Designing a minibinder against glucose-6-phosphate isomerase

The target is a glucose-6-phosphate isomerase from Lactobacillaceae, or possibly one domain of it. Its sequence is: MDTRLNTDGDLVGDVTTGETHKGALRDLMLAPESFRDGEQDDIAYWVESDHNGVEQGQSGGLFFGVSHLHAGTVGDEFIFTRGHYHEARDTGEYYWGLAGDGLLLLHFDDGNEKLLPIGPGIVRYIPGNVAHRLINIGDDTLSVGAVWQAVSGHDYRGALVFKSHVMKTGEGYRVINK

The starting design is a helical minibinder of 70 residues: KLSLEERKTLIEVLKMYRSNDMPKQHKAEDILGKLIEKNPAIKEFMKKFPSYKEALEKLQKLAEEKEKKQ

The site on the target includes a strand surface, formed by T16 through H21 with Y45 and V47, and a helical patch bearing R26 and D27. It also takes in loop residues such as H51 and Q56, and a stretch running from H154 and D155 into a helix with Y156, R157 and L160. All structures and outcomes here come from computational prediction, and none is measured.

The first mutant is P23T+S51Y. Binder P23, in helix 2, rests against target T16, while the binder's loop residue S51 only grazes target R157. Is binding predicted to get better or worse?

Result: Worse, most likely. The mutant has no reliable modelled placement, so contacts cannot explain the loss. Giving up proline's rigidity and making room for a bulky tyrosine are both possible costs.

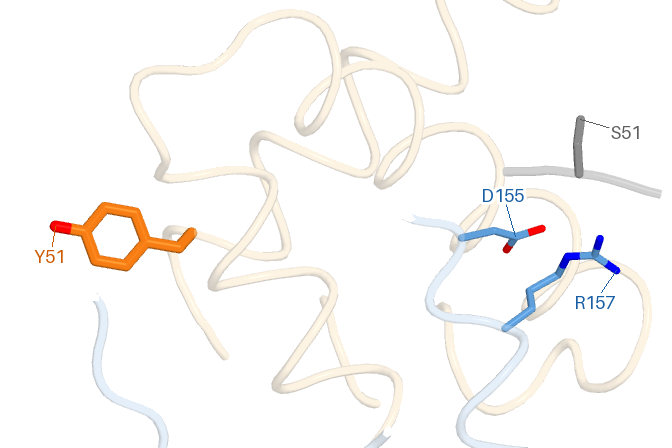
S51Y is overlaid on the earlier pose near target D155 and R157, with the old side chain gray, the new one orange and target residues blue. Only one of the repeated predictions is pictured each time, with dashes for its possible hydrogen bonds; only those that persist from model to model count as bonds in the text.

In binder helix 1, Y17 lies against target Y156, and in helix 2, I36 touches target D27. After Y17I+I36A, is the binder expected to attach better than before?

Result: No, it is predicted to attach less well, and its position on the target is uncertain. Both substitutions shrink a contacting side chain, so lost packing is a plausible cause at either position.

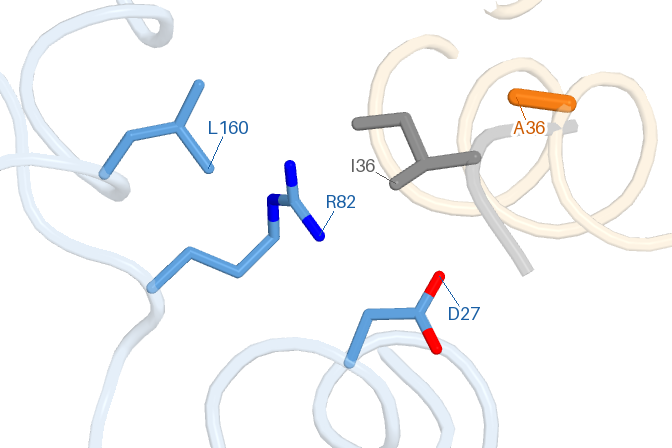
I36A is shown with target D27, R82 and L160.

Y17V+H26N changes the same tyrosine along with binder H26. This helix 2 histidine sits against target G18, E19, Y45 and V47 and hydrogen bonds to T20. Is the pair predicted to be affinity-enhancing, affinity-reducing or affinity-neutral?

Result: Affinity-reducing, in the prediction. No dependable complex emerges. Asparagine can still form hydrogen bonds but probably covers the strands less well than a histidine ring, and valine lacks tyrosine's reach.

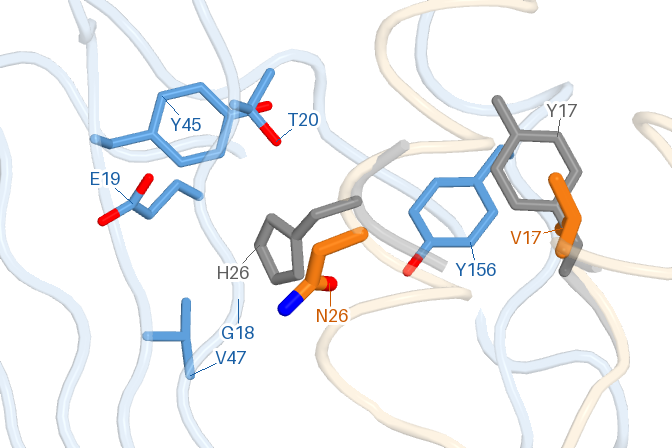
Y17V+H26N is overlaid on the earlier pose beside target G18, E19, T20, Y45, V47 and Y156.

Binder D30, in helix 2, touches target H21 and hydrogen bonds to both its backbone and its side chain. Binder S51 lies at the fringe of target R157. What is the binding verdict on D30E+S51Y?

Result: Unfavorable, with weaker predicted binding and no trustworthy pose to inspect. Glutamate's extra carbon may misplace the carboxylate, but S51Y has now appeared in two losing mutants and could equally be responsible.

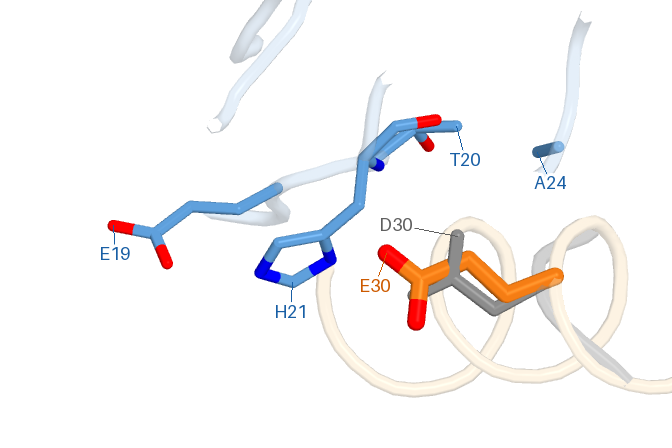
D30E is overlaid on the earlier pose near target E19, T20, H21 and A24.

D30N+K47A turns that aspartate at target H21 into a neutral amide and trims binder K47, a helix 3 residue with no consistent target contact. Where does this mutant stand relative to the running best, which is still the starting design?

Result: Far ahead in predicted binding, and both substitutions are carried forward. N30 stays against target H21 and hydrogen bonds to the backbones of E19 and H21, while the backbone of A47 bonds to target R157. Elsewhere, binder Q25 gains a hydrogen bond to target Y156 and binder K43 one to the backbone of target D27, although some packing is lost.

Unlike aspartate, asparagine can donate a side-chain hydrogen bond to a backbone carbonyl, which may suit this strand. Alanine may let helix 3 settle against the target. This mutant cannot tell those contributions apart.

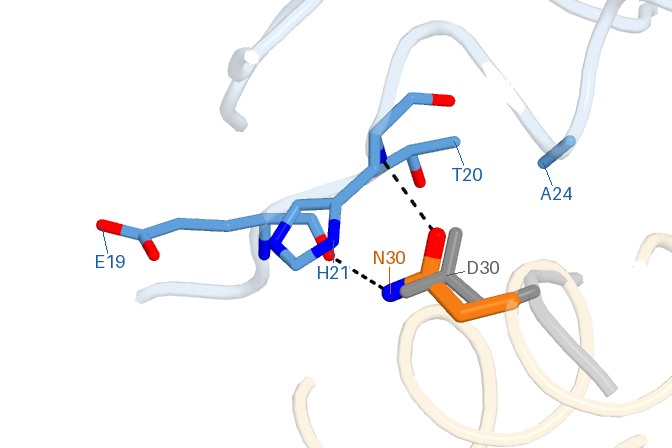
D30N is shown with target E19, T20, H21 and A24.

Y17I+N30D replaces the binder's ring at target Y156 and restores aspartate where N30 bonds to the backbone of target E19 and H21. Does predicted binding get better or worse?

Result: Much worse, most likely. The binder finds no well-defined placement. Losing the aromatic contact or the amide donor could matter, but there are no new contacts to judge by.

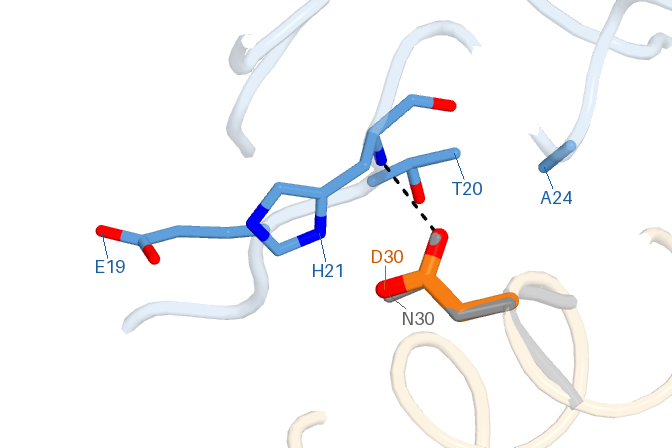
N30D appears beside target E19, T20, H21 and A24.

Binder Q25, in helix 2, touches and hydrogen bonds to target Y156. Q25E+N30D converts both this amide and the one at target H21 into acids. Should the binder attach better afterward?

Result: No, it is predicted to attach far less well, without a reliable pose. Added negative charge may be poorly tolerated at a site that already contains target E19, D27 and D155.

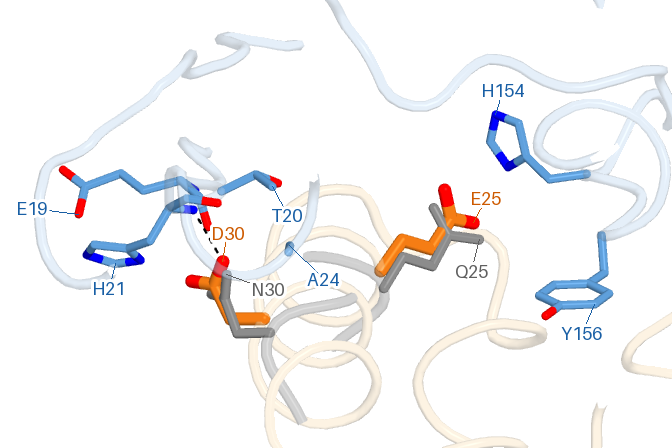
Q25E+N30D is shown with target E19, T20, H21, A24, H154 and Y156.

Y17K+S19R puts positive charges into binder helix 1, where Y17 meets target Y156 and S19 has no lasting contact. How should its expected effect on affinity be categorised?

Result: Strongly affinity-reducing, as computed. The complex is too uncertain to explain why. Every mutant lacking Y17 has fallen behind so far, which suggests that the ring matters, though the arginine may add its own penalty.

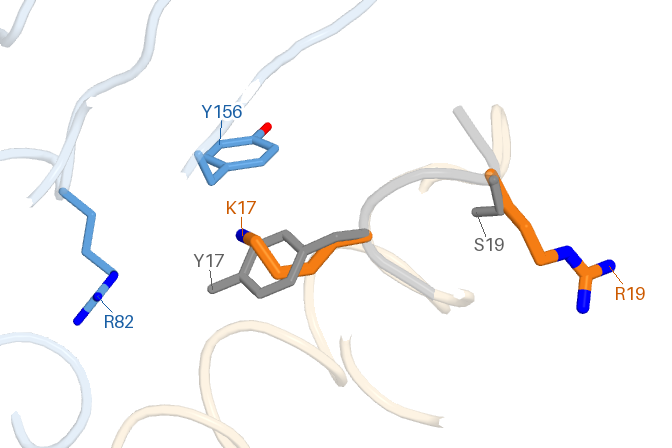
Y17K+S19R is overlaid on the earlier pose near target R82 and Y156.

N30D+M46L pairs the return to aspartate at target E19 and H21 with a change in binder helix 3, where the backbone of M46 bonds to target R157. What is the binding verdict?

Result: Indifferent, with no real predicted change, so the running best stays. D30 loses the bond to target E19 but bonds to the backbone and side chain of H21. L46 keeps the backbone bond, which needs no particular side chain.

This changes how the earlier mutants read. Unless leucine is compensating, aspartate at binder position 30 costs little. Y17I and Q25E then become the likelier causes of the large losses seen with N30D, and K47A may have supplied much of the earlier gain.

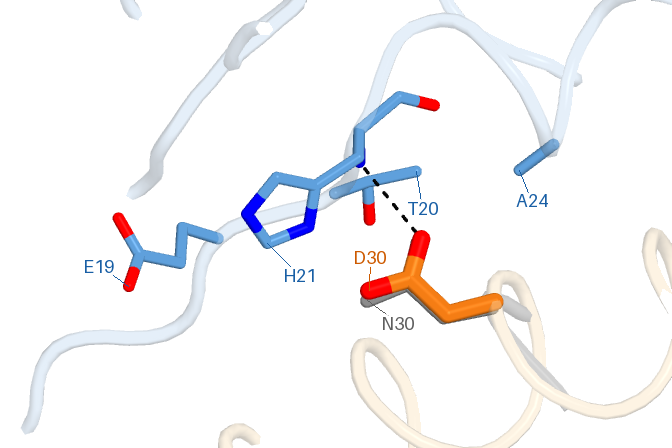
N30D is drawn among target E19, T20, H21 and A24.

Binder N20, in the loop after helix 1, touches and hydrogen bonds to target Q56. Y17I+N20G removes that side chain along with the ring at target Y156. Where does this mutant stand against the running best?

Result: Behind it in predicted binding. I17 only brushes target Y156, and G20 scarcely reaches target H51 and Q56. Binder M22, H26 and E29 also lose some packing on the strands. The smaller residues appear to leave this end of the interface underfilled.

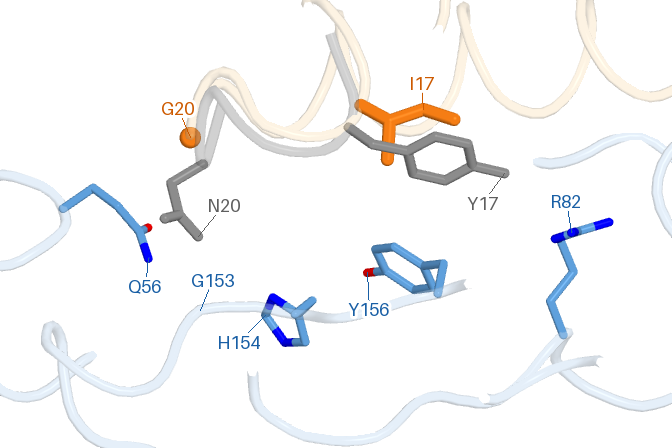
Y17I+N20G is shown with target Q56, R82, G153, H154 and Y156.

Binder M22, in helix 2, nestles against target V47 and W148, while binder M46 bonds through its backbone to target R157. Is binding predicted to get better or worse with M22E+M46Y?

Result: Worse, most likely. E22 hydrogen bonds to target H51 and still touches W148, but leaves V47. Y46 lies against target R157 and L160, while binder A47 and Y52 lose backbone bonds. A new hydrogen bond may not repay the cost of placing a charge on a nonpolar patch, and the tyrosine may also disturb its neighbors.

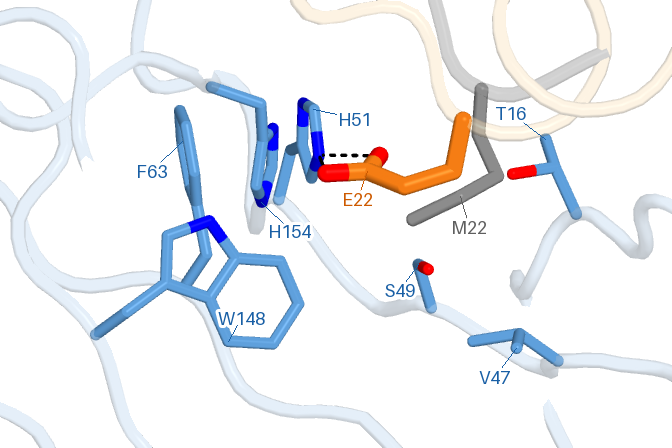
M22E is shown with target residues including V47, H51 and W148.

N20Q+Y52N lengthens the binder's amide at target Q56 and shrinks Y52 in helix 4. That tyrosine leans on target Y156 and R157, and its backbone bonds to D155. Is the binder expected to attach better?

Result: No, predicted attachment is about as before, and neither substitution is kept. Q20 touches target Q56 and G153. N52 retains the backbone bond, contacts target D155 and Y156, and hydrogen bonds to the backbone of Y156. Polar contacts may be making up for the missing ring.

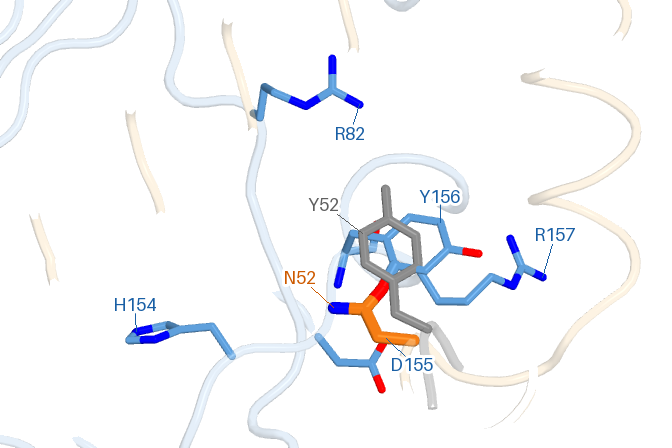
Y52N is shown with target R82 and H154 through R157.

Binder P23 rests on target T16, and the backbone of binder F49, in the loop after helix 3, bonds to target R157. Is P23Q+F49L predicted to enhance affinity, reduce it or leave it alone?

Result: It greatly reduces predicted affinity. Q23 only skims target T17 and G18. L49 keeps its backbone bond, but binder Q25 loses its hold on target Y156, and binder M46 its bond to target R157. Proline may shape the start of helix 2, consistent with the loss for the P23T mutant, although F49 could also support the binder's fold.

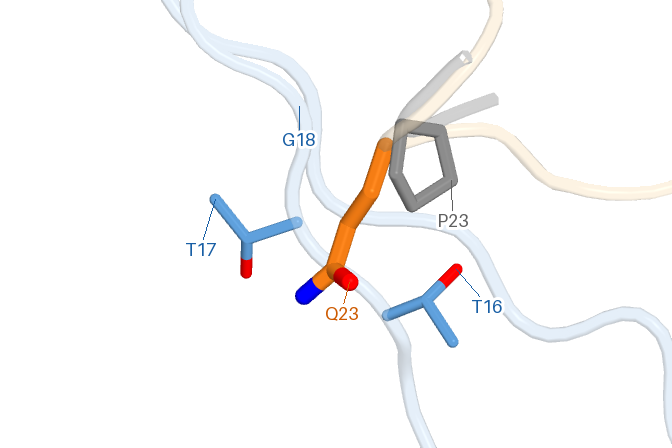
P23Q is shown with target T16, T17 and G18.

A47M+Y52Q alters binder A47, whose backbone bonds to target R157, and the binder tyrosine beside target D155, Y156 and R157. What is the binding verdict?

Result: Favorable, with stronger predicted binding, and this becomes the running best. M47 lies against target R157 and L160. Q52 keeps the backbone bond to target D155, and its side chain bonds to the backbones of H154 and Y156. Methionine plausibly supplies nonpolar contact, while glutamine reaches backbone groups beyond asparagine's range. Either or both could outweigh the losses elsewhere, which include the bond from binder Q25 to target Y156.

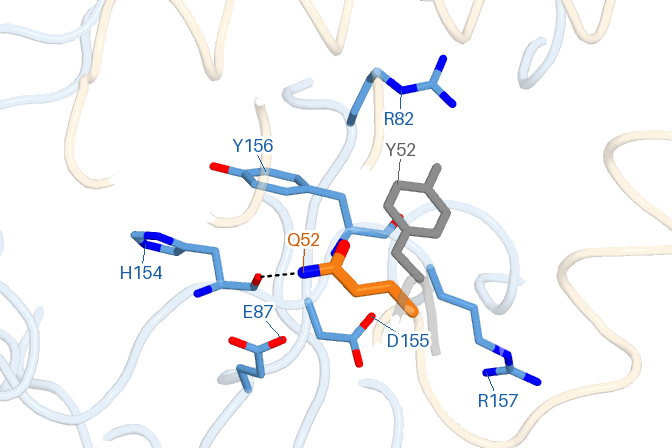
Y52Q is shown with target R82, E87 and H154 through R157.

In binder helix 2, I36 now touches target D27 and L160, and E37 forms a salt bridge with target R26. Where does I36N+E37Y stand relative to the running best?

Result: Ahead in predicted binding, and both substitutions are kept. N36 touches and hydrogen bonds to target D27. Y37 replaces the salt bridge with a hydrogen bond to target R26 and lies across R26 and D27. An amide probably suits the aspartate better than a hydrocarbon does, and tyrosine offers a broad face with a polar tip, but their effects are not separated.

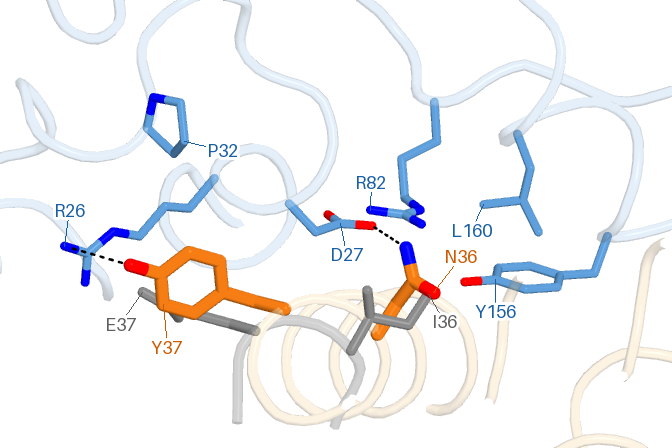
I36N+E37Y is shown with target residues including R26, D27 and L160.

The overall best carries D30N+I36N+E37Y+K47M+Y52Q relative to the start. It is predicted to bind far better than the starting design, with a confidently modelled interface. Its sequence is: KLSLEERKTLIEVLKMYRSNDMPKQHKAENILGKLNYKNPAIKEFMMKFPSQKEALEKLQKLAEEKEKKQ

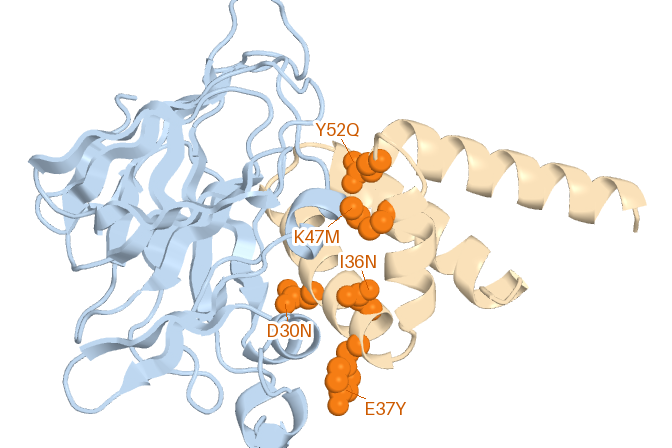
The whole final complex shows the target in pale blue and the binder in pale orange, with side chains that differ from the start as orange spheres.

The predictions favor a binder whose helix 2 covers the target's strands. It offers nonpolar M22 to target V47, P23 to target T17, and H26 and E29 as hydrogen-bond partners for target T20. Binder position 30 suits a short polar side chain at target H21, with asparagine retained and aspartate tolerated in one pairing. At target R26 and D27, the favored binder pair is an amide at 36 and tyrosine at 37.

Along target H154 through L160, the predictions favor an aromatic ring at binder position 17, neutral amides at 25 and 52, and methionine at 47, with the binder's loop backbone bonding to target R157. They argue against replacing binder Y17 or P23, shrinking N20 or H26, introducing acids at 22 or 25, and placing tyrosine at 51. Because substitutions come in pairs throughout, each single-position preference is an inference, and keeping Y17 has the most repeated support.